# Antibody Fv mutants against a TfoX N-terminal domain-containing protein from Rhodospirillales

Target: MLPSSFVGHVLDLLRPLGGVSARRMFGGYGLYKDGLMFALIAEDILYFKADTATEPSFRSAGMHPFTYRRRGRRTPVVMSYWEASPELFDDAEAMARWAARALDAAGRARKSGPTRPKPAPQNF

Starting Fv, numbered sequentially along each chain: VH: QVQLKESGPGILQPSQTLSLTCSFSGFSLGLLNTRESWIRQPSGKGLEWLAHIDFSNEKSYNPSLKSRLKISKDTSNNQVFLKITSVDTADTATYYCVQYPYDYWGQGTSVTVSS VL: DIVLTQSPGSLAVSLGQRATISCRASESVEEGFISKLHWYQQKPGQPPKLLIYRGFLLASGIPDRFSGSGSRTDFTLTINPVEADDVATYYCQQRNELPITFGAGTKLEIK

This is the structural model for those sequences.
């Protein structure tokens, strides 16, 4: 399976992080570094992993979390991945900072789930 | 603030080539994975997608008009172009440029092909 | 091509009541759990304005009296309550496959 042109573009922008790869998922792609899913792409929009420490920054910038609805379920799934502002694509330094924050949030999520395993999302 | 503005000839004759320009401001072409698209609407009728061009300069056309359509992009001037060859009265419409996935629309430009 | 069939072609609804508009696709417009089906509002002399994207999500600045539901091939736009400002033509659009296609539109009037 070949990634979309946007997935390739995002991987190019994130090259300074090193070791970033994309994996096809239902409805999009997951972005990984060192086995951690720190971002996803759906409908050509990039989303970064967030947590309680970083979500306020996304919200104040008017960004929204990735949301989808499973078949037969009334309540939508709201994921902890938030839109990367389009302006970040014009600012390589800011893009790198936000990607690094996403990696940190993904790392914290893995460490802070002691009662249950926290597998990377496989479907959206 | 992102703005798209279409421009075109307003009126032209059958058999001529329609040339349309979409100018972007507040947004730099070539830096985001977007698809710059053309959609038209005859007066009082529905919407018809014509073409798009993406970040990689890959082009897609509506098959019903493909032989008459040419889309192109000039990233240095922040513009996208559409040409429609051999126009006739059926090409009379309002033409919109649209940018996906962000769903930015221009105001549209009216084109009349006079009989 | 994916054909989108809207119904009704027009409707008249009293202020404060519910309006329901249907869009049926000839093939599924979903990839995974993502519906690539969108709803637009268009008033005379204006470009279409996005209301609902990916089947059920409100576009920025759209009031929550607009809602979307459905999946795969059958989608619904609901306006509840209908207000005078809602007089417009409504279109569904799919972006699951090229060519991008639209429904023929539904005209909403106040009776």
């Amino acid at each position: 399976m070949l990634p979309s042109s946007f997935v390739g573009h995002v991987l190019d922008l994130l090259r300074p992080l090193g070791g970033v790869s994309a994996r096809r998922m239902f409805g999009g792609y997951g972005l990984y570094k060192d086995g951690l899913m720190f971002a996803l792409i759906a409908e050509d929009i990039l989303y970064f992993k967030a947590d309680t420490a970083t979500e306020p920054s996304f919200r104040s910038a008017g960004m929204h979390p990735f949301t989808y609805r499973r078949r037969g379920r009334r309540t939508p799934v709201v994921m902890s991945y938030w839109e990367a502002s389009p302006e970040l694509f014009d600012d390589a330094e800011a893009m790198a900072r936000w990607a690094a924050r996403a990696l940190d949030a993904a790392g914290r999520a893995r460490k802070s789930g002691p009662t249950r395993p926290k597998p990377a999302p496989q479907n959206f | 603030q992102v703005q798209l503005k279409e421009s075109g000839p307003g009126i032209l004759q059958p058999s001529q080539t329609l040339s349309l320009t979409c100018s972007f401001s507040g947004f730099s072409l070539g830096l985001l994975n977007t698809r710059e698209s053309w959609i038209r609407q005859p007066s009082g009728k529905g919407l018809e997608w014509l073409a798009h061009i993406d970040f990689s300069n890959e082009k897609s056309y509506n098959p019903s008009l493909k032989s008459r359509l040419k889309i192109s992009k000039d990233t240095s001037n922040n513009q996208v172009f559409l040409k429609i060859t051999s126009v006739d009265t059926a090409d009379t419409a309002t033409y919109y440029c649209v940018q996906y996935p962000y769903d930015y629309w221009g105001q549209g430009t009216s084109v009349t092909v006079s009989s | 091509d994916i054909v989108l069939t809207q119904s009704p072609g027009s409707l008249a609804v009293s202020l404060g009541q519910r309006a329901t508009i249907s869009c049926r696709a000839s093939e599924s417009v979903e990839e995974g759990f993502i519906s690539k089906l969108h709803w637009y509002q268009q008033k005379p002399g204006q470009p279409p304005k996005l209301l609902i994207y990916r089947g059920f999500l409100l576009a920025s600045g759209i009031p929550d009296r607009f809602s979307g539901s459905g999946s795969r091939t059958d989608f619904t736009l609901t306006i509840n309550p209908v207000e005078a400002d809602d007089v417009a033509t409504y279109y569904c659009q799919q972006r699951n496959e090229l060519p991008i296609t639209f429904g023929a539109g539904t005209k909403l009037e106040i009776k």

All structures and binding effects here are computed, not measured.

## Light G32K and F56Y

With light G32K and F56Y, predicted affinity falls sharply from the starting design. In CDR-L1, Gly32 only grazes target Phe26 and Phe124, while Phe56 in CDR-L2 lies against target Thr67, Tyr68, Arg69 and Pro76. The mutant has no reliable pose, so neither the long lysine nor the added hydroxyl can be singled out. The start remains the working design.

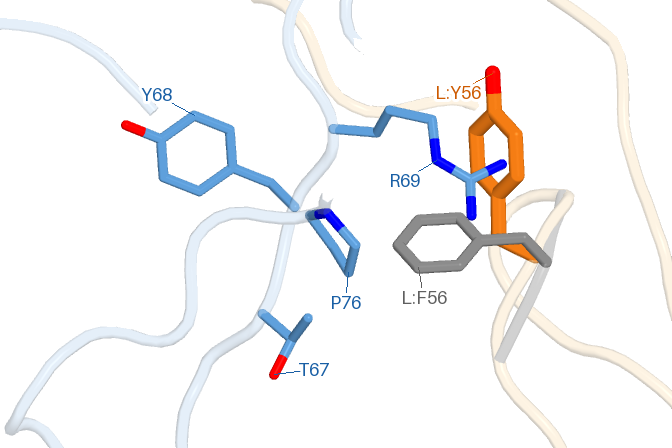
Light F56Y laid onto the earlier pose beside target Thr67, Tyr68, Arg69 and Pro76, with the old side chain gray, the new one orange and the target blue. Only one of the repeated predictions is pictured each time, with dashes for its possible hydrogen bonds; a bond that most other predictions lack is treated as absent in the text.

## Heavy L31Y and Y102R

Heavy L31Y and Y102R together raise predicted affinity. Leu31 in CDR-H1 touches target Asp90 and makes a backbone hydrogen bond to His9. Tyr31 instead packs against target Pro86 and Phe89 and hydrogen-bonds to the Pro86 backbone, using both its ring and its polarity. In CDR-H3, Arg102 largely gives up the tyrosine's packing on target Pro86. The light chain also gains contacts with target Met1 and Leu2, so the benefit may be spread out. This becomes the working design.

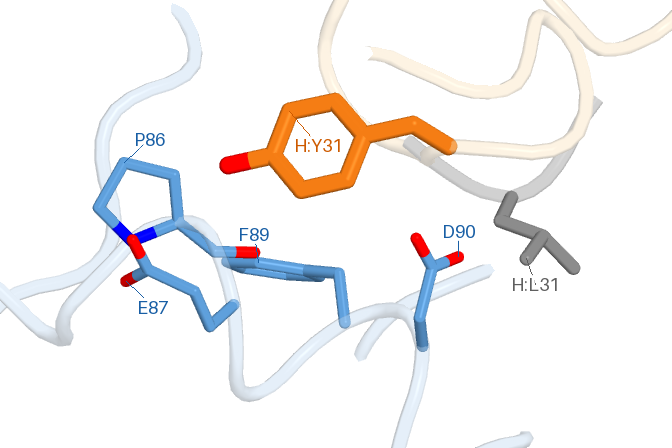
Heavy L31Y with target Pro86, Glu87, Phe89 and Asp90.

## Heavy P101V with light F33L and F56V

Combining heavy P101V with light F33L and F56V brings a large fall in predicted affinity. Heavy Pro101 rests on target Asp44 and Ile45, light Phe33 on Tyr68, Arg70, Asn123 and Phe124, and light Phe56 on the loop around Tyr68. No dependable pose emerges. Losing two aromatic faces and a rigid proline may remove too much fit at once, and the mutant is dropped.

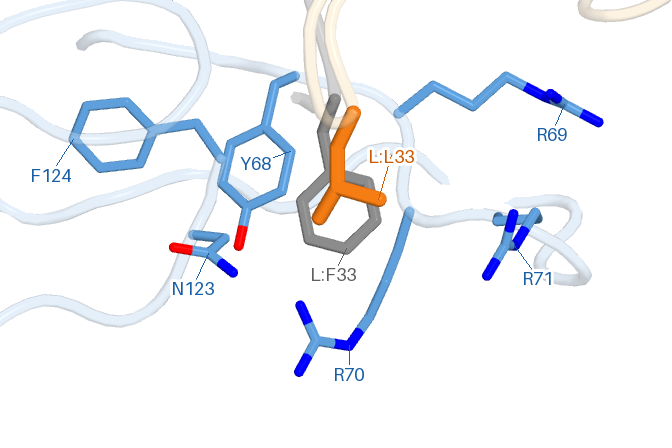
Light F33L with target Tyr68 to Arg71, Asn123 and Phe124.

## Light G32R and L98F

Predicted affinity falls steeply with light G32R and L98F. Arg32 reaches target Phe26, but Phe98 in CDR-L3 fails to hold the leucine's contacts with target Leu2 and Pro3. Light Ile34 and Arg54 also lose packing, suggesting that the extra bulk unsettles neighboring residues. Neither mutation is kept.

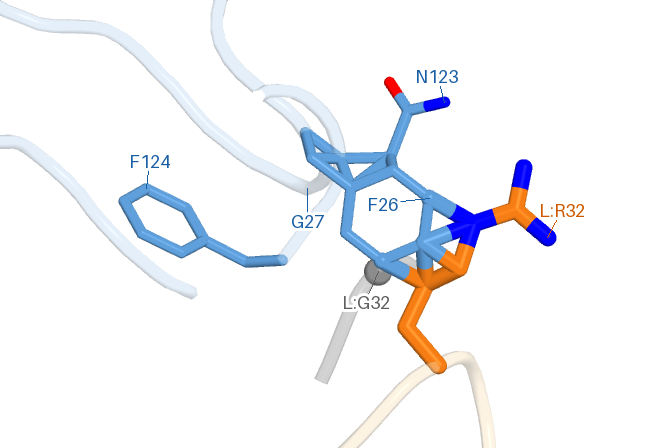
Light G32R with target Phe26, Gly27, Asn123 and Phe124.

## Heavy Y31L with light E30D and E31D

Heavy Y31L, light E30D and light E31D leave predicted affinity about level. Heavy Leu31 returns to target Asp90, while heavy Asn33 picks up the packing on Phe89. Light Asp30, shorter than glutamate, loses the salt bridge to target Arg71. Light Asp31 keeps the bridge to target Arg24 but lets go of Met1. The lost contacts seem either minor or compensated, and the working design stands.

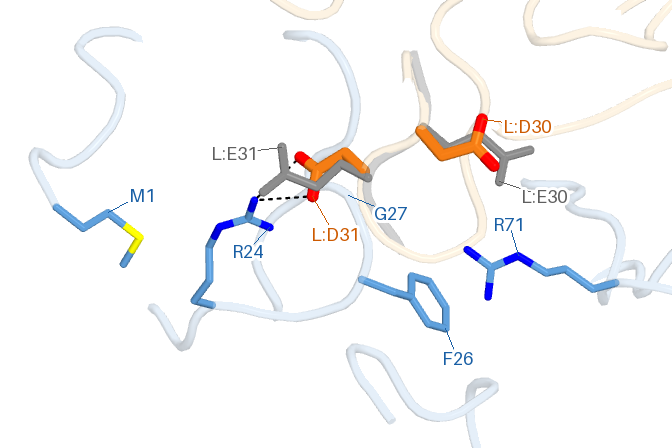
Light E30D and E31D with target Met1, Arg24, Phe26, Gly27 and Arg71.

## Light I34M and E97H

The light I34M and E97H mutant shows a large fall in predicted affinity. Ile34 packs against target Gly27 and Phe66, whereas Glu97 hardly reaches Leu2. A flexible methionine may fill the site less well than branched isoleucine, but without a trustworthy pose this is conjecture. Both mutations are discarded.

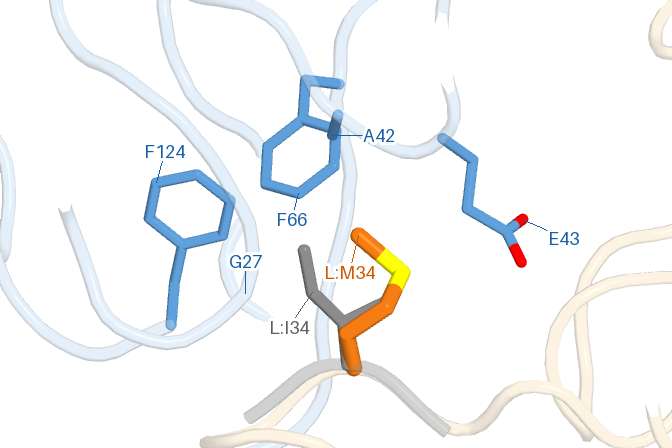
Light I34M with target Gly27, Ala42, Glu43, Phe66 and Phe124.

## Heavy R102Y with light F33W and K36R

Predicted affinity rises with heavy R102Y and light F33W and K36R. The restored heavy Tyr102 again packs on target Pro86. Light Trp33 keeps target Tyr68 and Arg70, trading Asn123 and Phe124 for Phe26. Where light Lys36 merely touches target Glu43, Arg36 forms a salt bridge with it, hydrogen-bonds to the Gly27 backbone and packs on Met1. Arginine's branched tip suits such multiple partners, though any of these mutations may contribute. All three enter the working design.

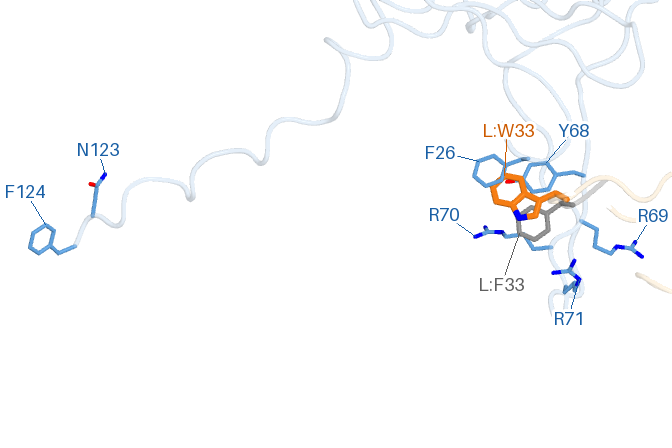
Light F33W with target Phe26, Tyr68 to Arg71, Asn123 and Phe124.

## Light E30A and W33E

Light E30A with W33E makes predicted affinity fall heavily, and the model cannot place the mutant with confidence. Alanine cannot keep the salt bridge to target Arg71, and glutamate lacks the ring that meets Phe26, Tyr68 and Arg70. Since the E30D mutant tolerates losing that bridge, the missing ring is the likelier cause. The working design is unchanged.

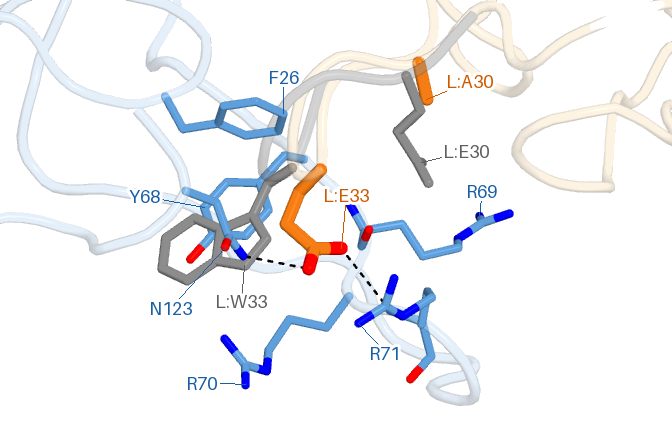
Light W33E and E30A with target Phe26, Tyr68 to Arg71 and Asn123.

## Light E31Q, G32E and I34P

With light E31Q, G32E and I34P, predicted affinity falls far, again without a credible pose. Glutamine removes the charge that pairs with target Arg24, and proline replaces a side chain packed against Gly27, Glu43 and Phe66. Swapping out glycine while adding proline could also reshape CDR-L1. None is carried forward.

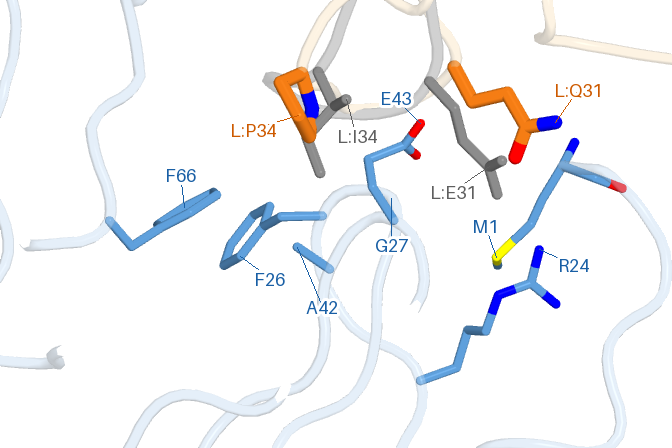
Light I34P and E31Q laid onto the earlier pose, with target Met1, Arg24, Phe26, Gly27, Ala42, Glu43 and Phe66.

## Light G32Y and R95M

A large fall in predicted affinity follows light G32Y and R95M. Gly32 only brushes target Phe26, Gly27 and Arg71, and Arg95 only brushes Leu2. These faint contacts do not explain the result, and the mutant's pose is uncertain. Glycine may matter for loop shape rather than contact. The pair is set aside.

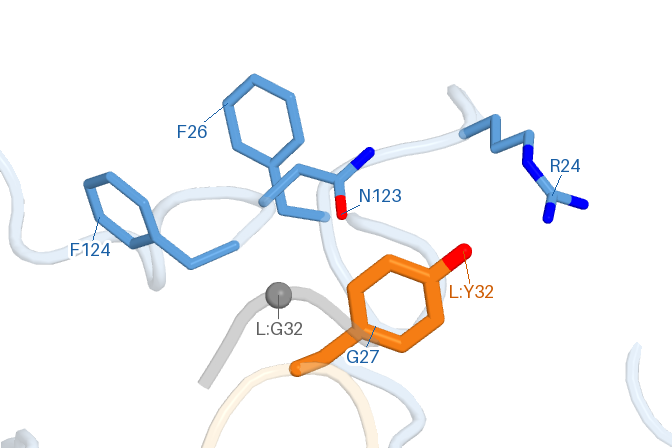
Light G32Y with target Arg24, Phe26, Gly27, Asn123 and Phe124.

## Heavy D54T and light R36A

Heavy D54T and light R36A lower predicted affinity. In CDR-H2, Thr54 loses the aspartate's hydrogen bond to target Ser5. Light Ala36 is too short to keep the Glu43 salt bridge, the Gly27 hydrogen bond or the Met1 packing. Light Trp33 moves from target Phe26 to Asn123 and Phe124, apparently without making up the loss. The working design stays.

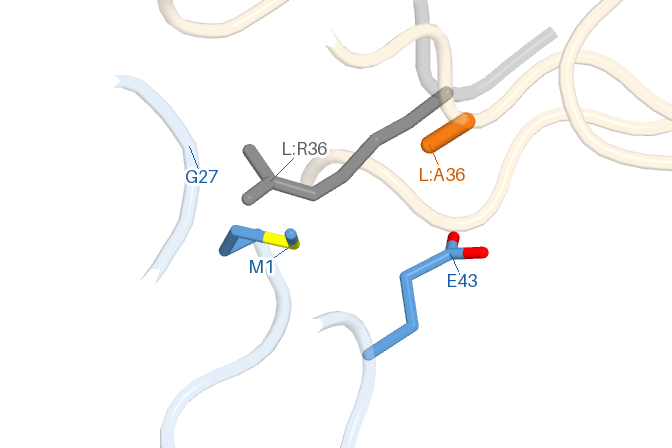
Light R36A with target Met1, Gly27 and Glu43.

## Heavy F55L and P101F

Predicted affinity falls sharply for heavy F55L with P101F. Leu55 keeps target His9 but loses Ser5. Phe101 adds target Glu43 to the proline's contacts with Asp44 and Ile45, yet the pose shifts and heavy Arg35 loses its salt bridge to Asp44. The larger ring may push the partners out of register. This mutant is not kept.

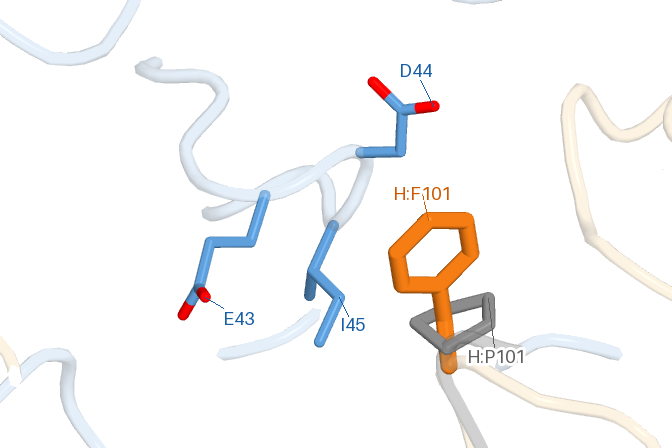
Heavy P101F with target Glu43, Asp44 and Ile45.

## Light G32P and R36I

Light G32P and R36I produce a steep fall in predicted affinity. Pro32 makes little contact and restricts a previously flexible backbone. Ile36 still packs on target Met1 and Glu43 but cannot form the salt bridge or the Gly27 hydrogen bond. Light His38 and Arg54 bond to target Glu43 instead, which seems insufficient. Both mutations are left behind.

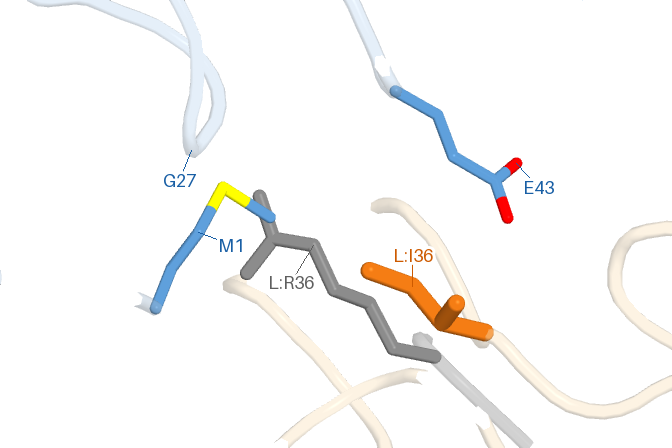
Light R36I with target Met1, Gly27 and Glu43.

## Heavy L32R and F55L

With heavy L32R and F55L, predicted affinity rises. Arg32 retains the leucine's packing on target Pro86 and adds a hydrogen bond to its backbone and a salt bridge to Asp90, a plausible source of the gain. Leu55 again holds target His9 but not Ser5, and light Trp33 gains packing and a backbone hydrogen bond with target Phe124. Leu55 is tolerated here, which points to P101F in the earlier pairing. Both mutations join the working design.

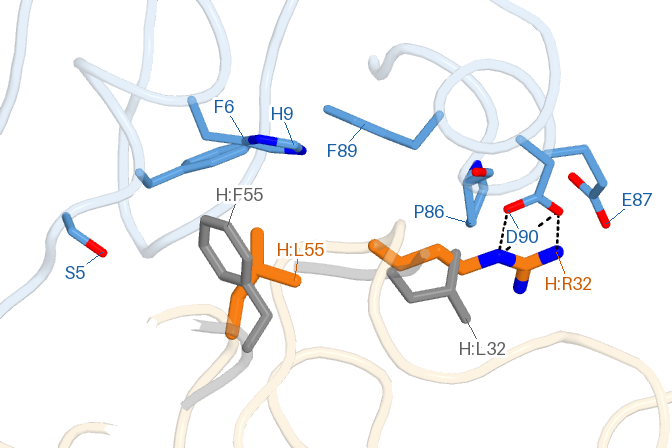
Heavy L32R and F55L with target Ser5, Phe6, His9, Pro86, Glu87, Phe89 and Asp90.

## The resulting design

The best design carries heavy L31Y, L32R and F55L with light F33W and K36R. Its predicted affinity is far above that of the start, and its interface is modelled with confidence.

Sequence: VH: QVQLKESGPGILQPSQTLSLTCSFSGFSLGYRNTRESWIRQPSGKGLEWLAHIDLSNEKSYNPSLKSRLKISKDTSNNQVFLKITSVDTADTATYYCVQYPYDYWGQGTSVTVSS VL: DIVLTQSPGSLAVSLGQRATISCRASESVEEGWISRLHWYQQKPGQPPKLLIYRGFLLASGIPDRFSGSGSRTDFTLTINPVEADDVATYYCQQRNELPITFGAGTKLEIK

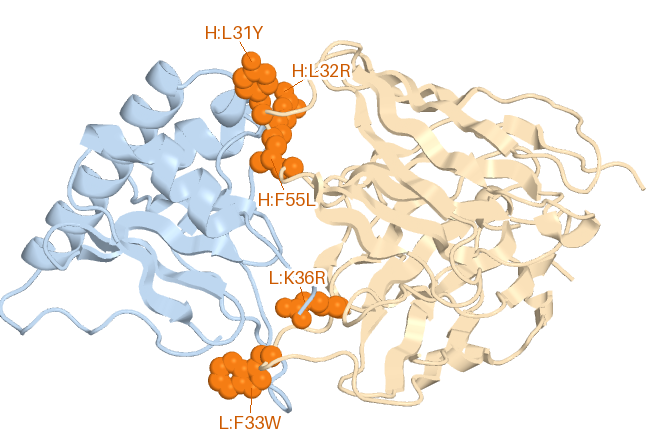
The final complex, with the target pale blue, the binder pale orange and the side chains that differ from the start as orange spheres.

## What the predictions favor

The predictions favor arginines facing the target's acidic residues: heavy Arg32 at Asp90, heavy Arg35 at Asp44 and light Arg36 at Glu43. They also favor aromatic rings at light 33 and 56, against the target loop from Thr67 to Arg71. Compact heavy Pro101 fits target Asp44 and Ile45, with heavy Tyr102 covering Pro86, while light Ile34 and Leu98 provide aliphatic packing on target Phe66 and Leu2. Heavy 31 and 55 appear more forgiving, and light 30 and 31 seem to accept either acid.

Light Gly32 is best left alone, since every mutant replacing it has much lower predicted affinity. The predictions also discourage removing the ring at light 33, the charge at light 36 or the proline at heavy 101. Each of these changes is tested only alongside others, so the preferences remain inferences.